# A minibinder interface on Arabidopsis makorin

The target was makorin (MKRN), an E3 ubiquitin-protein ligase from Arabidopsis thaliana. The site lay in a cysteine-rich region made mostly of loops, with some helical structure.

Target sequence: MSDRILCKFFVHGSCLKGENCEFSHDSKDPPNNVCTFYQKRICLYGSRCRYDHVRAASNLPLSSDSESLDRSISTTPSRHLQQQGDNNDGDKSSNVYCIHPREYPICSFAAAGDCPRGNQCPHMHGDLCNTCGKKCLHPFRPEEREEHTKECEKKQKHIEALKQSQDIECSVCLDRILSKATPGERKFGLLTECDHPFCIQCIRNWRSSAPVSGMDVNSTLRACPICRKLSYFVVPSVVWYSSPEEKKEIIDIYKAKLRSIDCKHFNFGNGNCPFGASCFYKHAYSDGHLEEVVLRHLGSQEGETVITDSIRLSEFLGGLQIF

The binder was an 82-residue minibinder, starting from this sequence: SKVKIVVTVEGDPEELKRIAHSLRVKARAVMQKVEVTIETDGTTITVKVEGSPQEVYWFRMVLELLANTHGAQVTVVEIEVE

This is the structural model for those sequences.
């Protein structure tokens, strides 16, 4: 824990925060002695400040929350923040107005993007966030700055992905996928084995079509209608990718969602999943341990170990004459 | 051997315009192994497809996908095998 500083108001029985006070109520702890906001003439706490308002060598007005010079360290404990009725006067060294730097609010208009008062605003403006361009970073709350930066960068990355996705058309219906009427329609259906874009509806319709006579449903309907590469799963996404790395990220997020669901085909080890290692669902046995997929289950031939897809498509389809 | 089919697509006129556009793009972009002629009178699309049995079959599957997506009905009206 950080060092604790004695509460000025506790020593005089004036602290209202009790056990919630961020300052020490242990009289052995050292007092905090100087308000830097008072030195800059911007302390607004006055006699409620937990720090000392010290003047260097000149008289300053006592009638307001004026800034003043540093005060020498006082070993006396701080007073209670709520002290009212002005104990009359601790006016000399105890009359301080100060807002702790972390407690001073920033202008909500500037934080939202535009303050109508500009440079003449009486409120403190936050530091500029380079990502969103808003003056929303509190100068004295690093935890809030970090939280905003992370959240803001995520939002900006998503906005850029949406912007890059706006012109992408479905390879089937040729409509711009993100221009469709409903949010449910404004989704891509990614195929893992090719980069042809589809709206989620068109690729799902392809995969749910009635069986065509003479052809294996899995090898035909799980093939891309354009390039015929097999992709066992369709991955829904509200954005398209511009790199293989982004594609993998989208797939991995979706796969993580599905891994919490037991695979019906694996059936706790009692069935055979036709998707094997490519399956996105959980392959867990009844005792909860996961199926291990390793190359060694294929044998120990002279390094020629092959895990083939569930298909020998050319051989299987070679006998299918439809017309 | 070669197969020629004639298919009609009937549905809402605005959806038929979308279907016809998609067919022309697919016939040029992805169905290179077939000969495709597309005619429309605004209420019906007539598609004539010629090529190997496998390629004509694949094209028909894609055509049925498009029609189903747009609420149109596909009818095969001619089949000719050479």
């Amino acid at each position: 824990m950080s060092d604790r500083i004695l509460c000025k108001f506790f020593v005089h029985g004036s602290c209202l925060k009790g056990e919630n006070c961020e300052f020490s109520h242990d009289s052995k702890d050292p007092p905090n002695n100087v308000c830097t906001f008072y030195q800059k003439r911007i302390c607004l706490y006055g006699s409620r400040c937990r720090y000392d308002h010290v003047r260097a060598a000149s008289n300053l007005p006592l009638s307001s929350d004026s800034e003043s010079l540093d005060r020498s360290i006082s070993t006396t404990p701080s007073r209670h923040l709520q002290q009212q009725g002005d104990n009359n006067d601790g006016d000399k060294s105890s009359n301080v107005y100060c807002i702790h730097p972390r407690e001073y609010p920033i202008c909500s208009f500037a934080a939202a993007g535009d303050c109508p008062r500009g440079n003449q605003c009486p409120h403190m403006h936050g530091d500029l966030c380079n990502t969103c361009g808003k003056k929303c970073l509190h100068p004295f709350r690093p935890e809030e700055r970090e939280e905003h930066t992370k959240e803001c960068e995520k939002k900006q990355k998503h906005i850029e992905a949406l912007k890059q996705s706006q012109d992408i058309e479905c390879s089937v219906c040729l409509d711009r996928i993100l221009s469709k009427a409903t949010p449910g329609e404004r989704k891509f259906g990614l195929l893992t084995e090719c980069d042809h874009p589809f709206c989620i509806q068109c690729i799902r319709n392809w995969r749910s079509s009635a069986p065509v006579s003479g052809m294996d449903v899995n090898s035909t309907l799980r093939a891309c209608p354009i390039c015929r590469k097999l992709s066992y799963f369709v991955v829904p996404s509200v954005v398209w990718y511009s790199s293989p790395e982004e594609k993998k990220e989208i797939i991995d997020i979706y796969k993580a969602k599905l891994r919490s669901i037991d695979c019906k085909h694996f059936n706790f080890g009692n069935g055979n999943c036709p998707f094997g290692a490519s399956c996105f669902y959980k392959h867990a046995y009844s005792d909860g341990h996961l199926e291990e997929v390793v190359l060694r289950h294929l044998g120990s031939q002279e390094g020629e170990t092959v895990i083939t897809d569930s298909i020998r498509l050319s051989e299987f389809l070679g006998g299918l004459q439809i017309f | 051997s070669k197969v020629k089919i004639v298919v009609t697509v009937e549905g809402d006129p605005e959806e038929l315009k979308r279907i016809a556009h998609s067919l022309r793009v697919k016939a040029r972009a992805v169905m290179q192994k077939v000969e495709v002629t597309i005619e429309t009178d605004g209420t019906t699309i007539t598609v004539k497809v010629e090529g190997s049995p496998q390629e004509v079959y694949w094209f028909r599957m894609v055509l049925e996908l498009l029609a189903n997506t747009h609420g149109a009905q596909v009818t095969v009206v001619e089949i000719e095998v050479e």

All structures and binding effects here were computed, and none was measured. Each trial mutated the best design so far, called the template, and was judged against it. The starting design could not be placed reliably on the target.

## Side chains along the two binder helices

Trial 1 combined Val30→Ala in binder helix 1 with Val62→Leu in helix 2, and the pair was predicted to make the binder bind better. The complex now had a defined arrangement, in which Leu62 lightly touched target Trp206 and Pro225, while Ala30 made no consistent contact. The longer leucine may have reached toward those nonpolar rings, or the smaller alanine may have eased the approach of helix 1, but their effects were not separated. Both mutations entered the template.

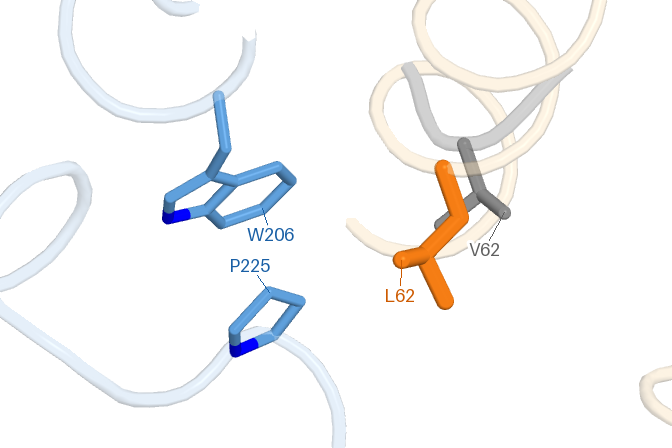
Binder Val62→Leu beside target Trp206 and Pro225, with the old side chain gray, the new one orange and target residues blue. The close-ups each come from a single predicted structure, whose polar contacts are dashed; some don't hold up in repeat predictions, and the text doesn't count them.

In trial 2, the model suggested that Leu66→Tyr, in helix 2, left affinity lower than before. Leucine had rested against target Val172, and tyrosine reached Cys173 as well. Elsewhere, binder Arg60 gained contact with target Val212, but binder Ser22 left target Leu174, binder Thr69 left target Cys202, and binder Lys26 lost its hydrogen bond to the target Ser171 backbone. The bulky ring seemed to fit only at its neighbours' expense, and Leu66 stayed.

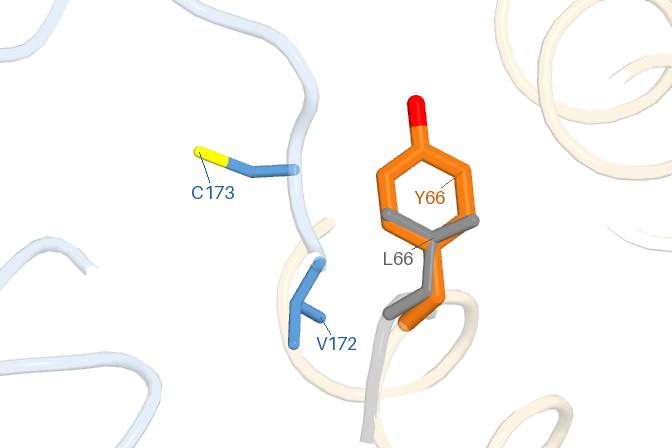
Binder Leu66→Tyr with target Val172 and Cys173.

Trial 3 made His70→Gly further along helix 2, and predicted affinity was reduced. Histidine had lain against target Cys173, whereas glycine, with no side chain, held no stable contact. Among other changes, binder Met61 lost target Pro211, and binder Arg18 came near the similarly charged target Lys180. A new hydrogen bond from binder Ser22 to the Cys173 backbone apparently did not compensate, and glycine may also have loosened the helix. The mutation was dropped.

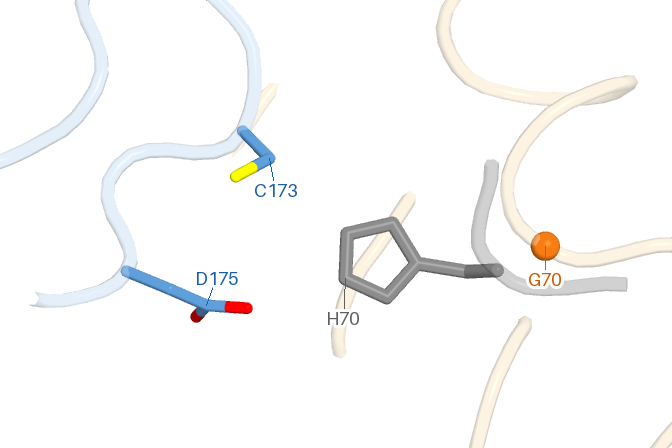
Binder His70→Gly with target Cys173 and Asp175.

Following His70→Tyr in trial 4, the target was expected to be bound better than by the template. Tyrosine preserved the packing against target Cys173 and added a hydrogen bond to target Asp175. Taken with the glycine result, this suggested that a ring was useful here, especially one carrying a polar group further outward. Tyr70 was carried forward.

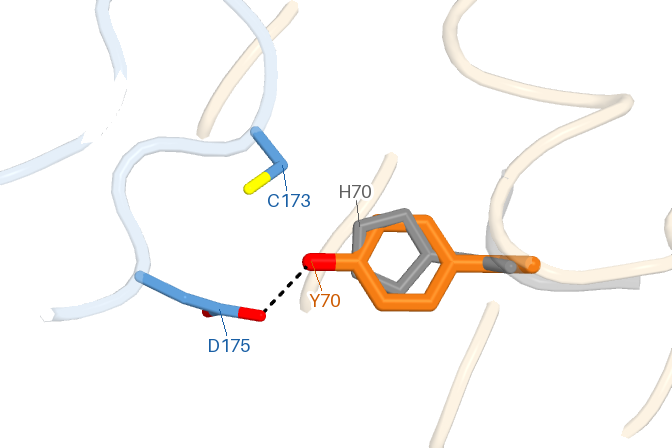
Binder His70→Tyr with target Cys173 and Asp175.

## Charged and nonpolar side chains facing the target loops

The trial 5 variant, Glu55→Arg in helix 2, was predicted to bind far less tightly than the template. Glutamate had formed a salt bridge with target Arg228, and with arginine the binder had no reliable placement. Turning an attractive pair into two positive charges was the likely cause. Glu55 was retained.

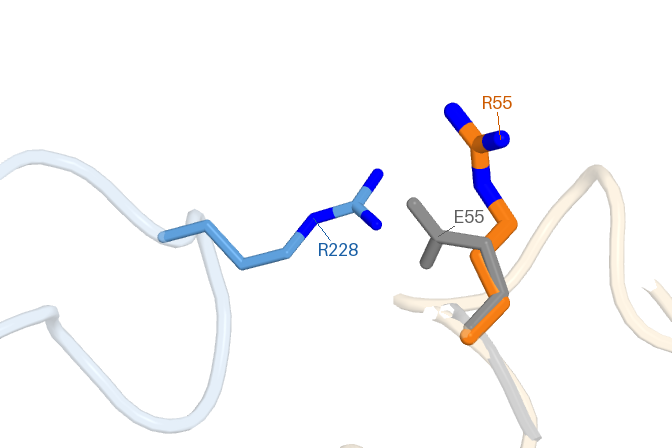
Binder Glu55→Arg with target Arg228, the old binder superimposed on the new pose.

With Met61→Phe in helix 2, trial 6, the binder was modelled to bind far worse. Methionine had nestled among target Trp206, Pro211, Val212, Met215 and Thr220, but the variant gave no trustworthy complex. Both side chains are hydrophobic, so shape probably mattered: a flexible chain can follow an irregular surface where a rigid ring cannot. Met61 stayed.

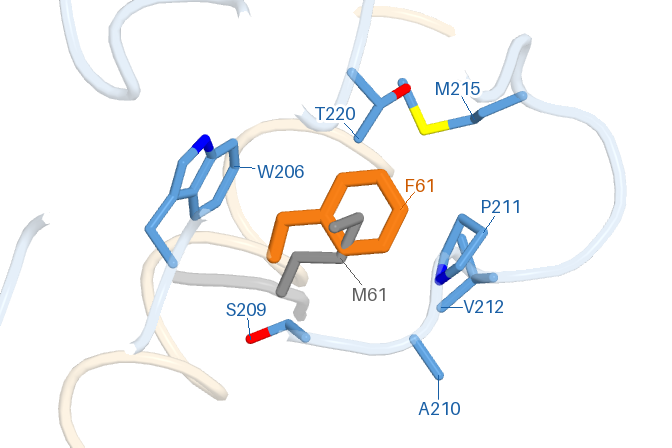
Binder Met61→Phe with target Trp206, Pro211, Val212, Met215, Thr220 and neighbouring residues.

Trial 7 introduced Lys26→Phe in helix 1, which made little difference to predicted binding. Lysine had packed against target Val172 and hydrogen-bonded to the backbone of Ser171 and Val172, whereas phenylalanine kept only the packing. Binder Ser22 also lost its bond to the Val172 backbone, and binder Val25 and Leu62 lost contact with target Leu174 and Trp206, respectively. The contacts did not explain why these losses cost so little. The template kept Lys26.

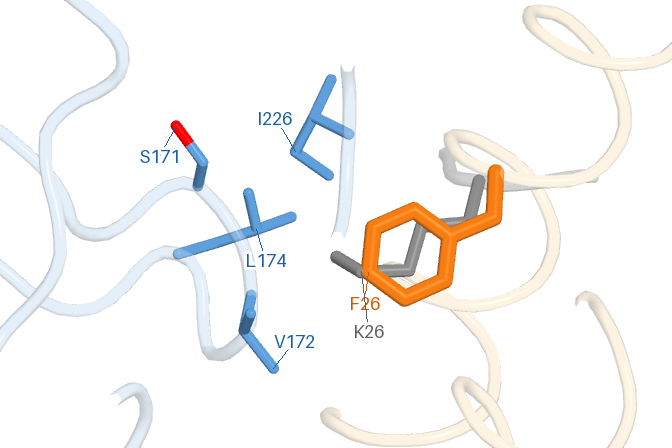
Binder Lys26→Phe with target Ser171, Val172, Leu174 and Ile226.

For trial 8, the model indicated that Glu55→Met left affinity far lower than before. Methionine could not form the salt bridge to target Arg228, and the binder's position became uncertain. Because this replacement was neutral, the result suggested that losing the carboxylate was damaging even without added repulsion. The template was unchanged.

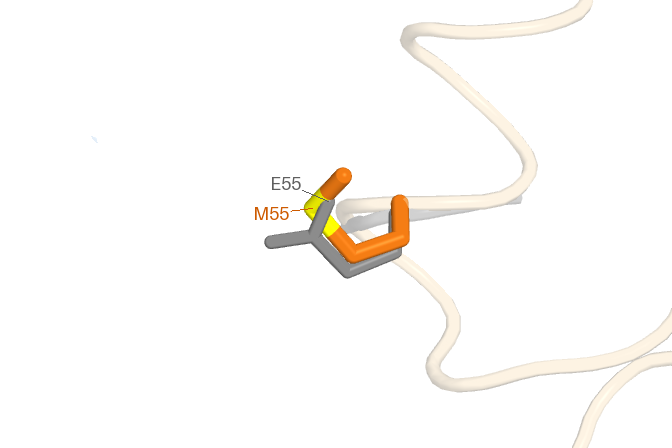
Binder Glu55→Met, the old binder superimposed on the new pose, with no target residue near enough to draw.

Trial 9 paired Lys26→Asn with Glu55→Tyr, and computed affinity was greatly reduced. In the template, Lys26 had bonded to the backbone of target Ser171 and Val172, and Glu55 had paired with target Arg228. The variant gave no dependable arrangement to compare. Losing the acid again was a plausible explanation, although a contribution from Asn26 could not be excluded. Neither mutation was kept.

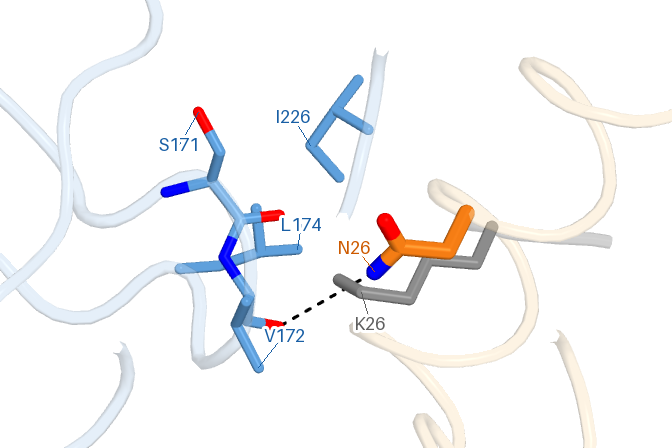
Binder Lys26→Asn with target Ser171, Val172, Leu174 and Ile226.

## Packing around target Val172, Leu174 and Ile226

After Lys26→Thr and Leu66→Ile in trial 10, the target was predicted to be bound better than by the template. Thr26 gave up lysine's backbone hydrogen bonds and only grazed target Ser171, Val172 and Ile226. Leu66 had contacted target Cys173 in this template, while Ile66 just brushed Val172.

The gains appeared elsewhere. Binder His21 met target Leu174, and binder Ala30 settled against target Ile226 while its backbone hydrogen-bonded to target Arg228. Binder Lys33 also no longer sat close to that arginine's positive charge. The compact, β-branched replacements may have let helix 1 seat better, though neither could be credited alone. Both joined the template.

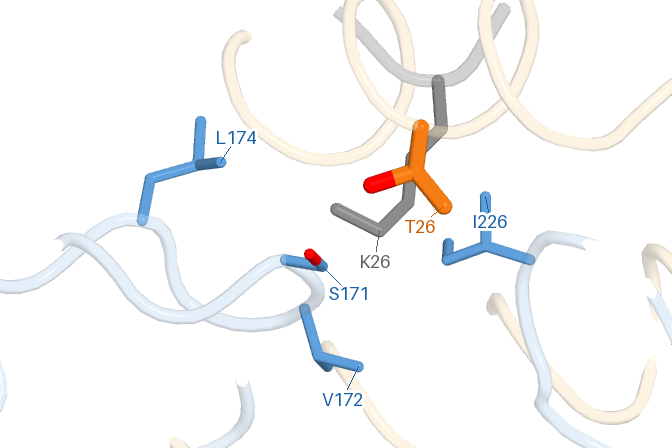
Binder Lys26→Thr with target Ser171, Val172, Leu174 and Ile226.

The trial 11 variant, with Val25→Phe in helix 1 and Arg60→Ile in helix 2, was modelled to bind much less tightly than the template. Phe25 lay against target Leu174 as valine had, and Ile60 lost arginine's glancing contact with target Val212, which binder Met61 now touched. Binder His21 and Ala30 lost the contacts gained in trial 10, and binder Lys33 again approached target Arg228. The larger ring may have displaced helix 1, but the two mutations were not tested apart. Both were discarded.

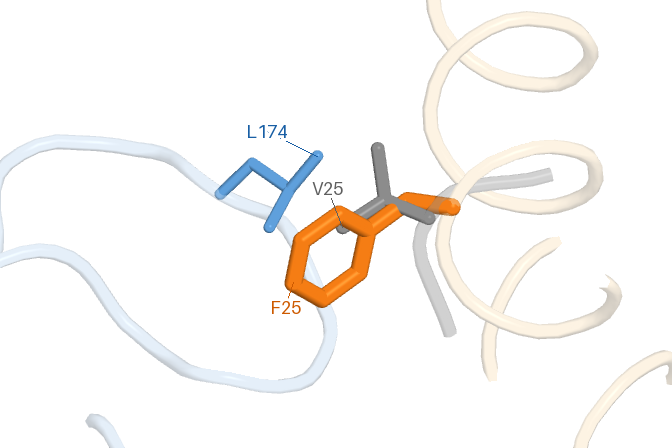
Binder Val25→Phe with target Leu174.

When Ala30→Ser and Ile66→Leu were made in trial 12, the binder was expected to bind far worse. Ser30 kept neither alanine's packing against target Ile226 nor its backbone bond to Arg228, although Leu66 pressed more fully on target Val172. Binder Tyr57 and Trp58 lost target Met215, binder Met61 traded target Pro211 for Val212, and binder Lys33 neared Arg228. A hydroxyl may have been poorly suited beside nonpolar Ile226, but the leucine could also have contributed. Ala30 and Ile66 remained.

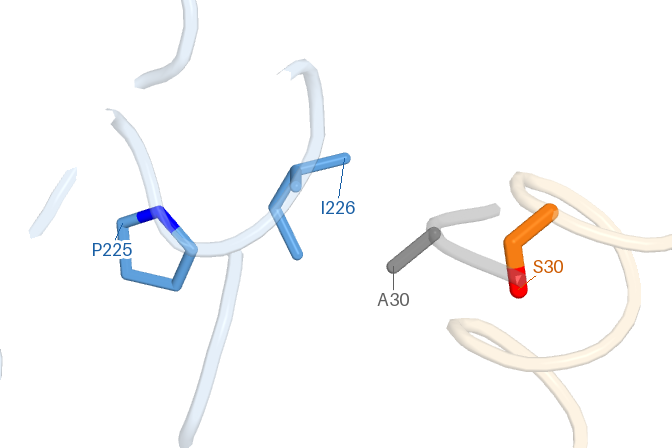
Binder Ala30→Ser with target Pro225 and Ile226.

Trial 13 tested Thr26→Leu, which made predicted binding slightly worse. Leucine still skimmed target Ser171 and Ile226, but no longer Val172. Binder Ala30 lost its contacts and binder Lys33 approached target Arg228, while binder Ser22 gained a bond to the target Cys173 backbone and binder Ile66 packed against Val172. These gains may have offset much of the loss. Thr26 was kept.

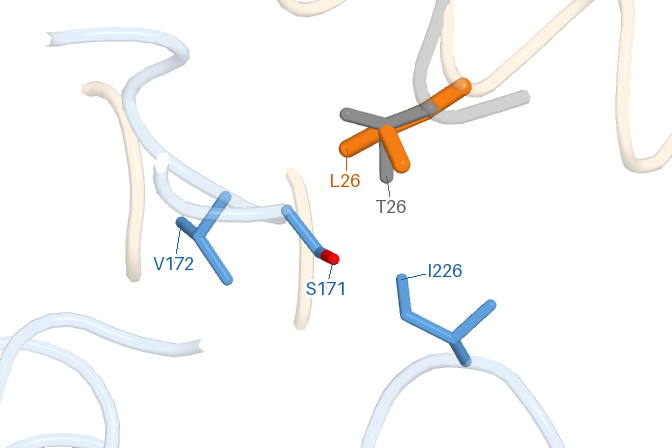
Binder Thr26→Leu with target Ser171, Val172 and Ile226.

In trial 14, the model suggested that Leu65→Phe with Ile66→Leu, both in helix 2, left affinity far lower than before. Phe65 met the same target residues as leucine had, Val172, Asn205 and Trp206, and Leu66 made fuller contact with Val172, but the binder shifted on the target. Its Ser22 lost the bond to the Val172 backbone, its Val25 left target Leu174, its Ala30 left target Ile226, and its Lys33 neared target Arg228. New contacts from binder Arg18 and Thr26 apparently did not make up for this. Extra bulk at position 65 might have forced the shift, though its effect was not isolated. Neither mutation was retained.

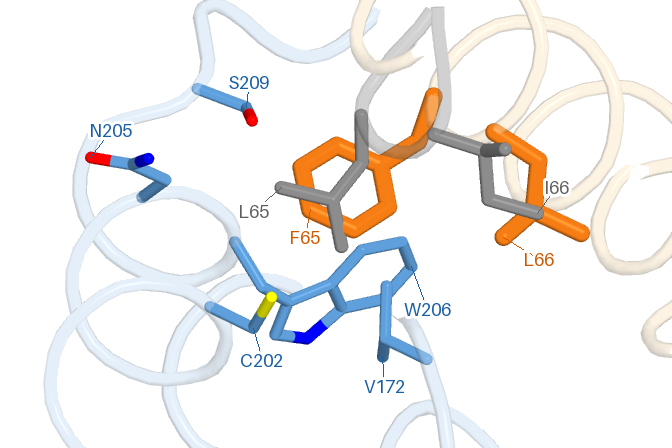
Binder Leu65→Phe and Ile66→Leu with target Val172, Cys202, Asn205, Trp206 and Ser209.

## The whole interface

The best design came from trial 10 and was predicted to bind far better than the start, with a confidently modelled interface. It carried Lys26→Thr, Val30→Ala, Val62→Leu, Leu66→Ile and His70→Tyr.

Final sequence: SKVKIVVTVEGDPEELKRIAHSLRVTARAAMQKVEVTIETDGTTITVKVEGSPQEVYWFRMLLELIANTYGAQVTVVEIEVE

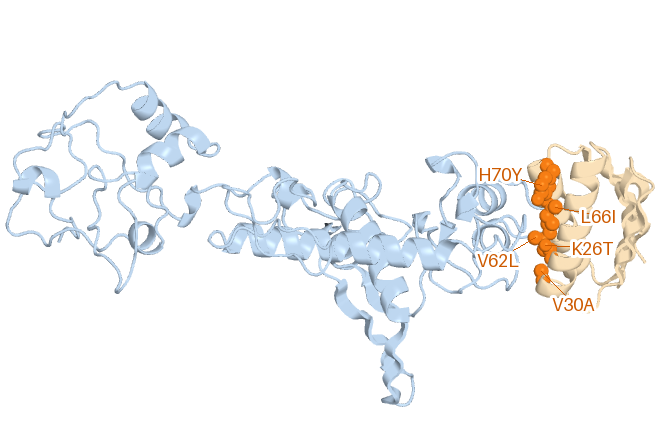
The final complex, with the target pale blue, the binder pale orange and side chains that differ from the start as orange spheres.

The predictions favored a hydrophobic face on binder helix 2, with Trp58, Met61, Leu62 and Leu65 gathered around target Trp206, and Tyr57 against target Val212 and Met215. Trp58 also hydrogen-bonded to the target Pro225 backbone, although neither it nor Tyr57 was varied. Flanking this face, they favored glutamate at binder position 55, paired with target Arg228, and tyrosine at 70, whose hydrogen bond in the final model went to the target Cys173 backbone.

On helix 1, the preferred arrangement put binder His21, Ser22 and Val25 against target Leu174, and a small Ala30 against target Ile226. Binder position 26 was fairly tolerant, with threonine doing best in combination with Ile66. The predictions argued against removing the acid at binder position 55, placing glycine at 70, or adding aromatic bulk at 61 or 66. Less certainly, since these came with other changes, they also disfavored phenylalanine at 25 or 65, serine at 30, and binder Lys33 sitting close to target Arg228.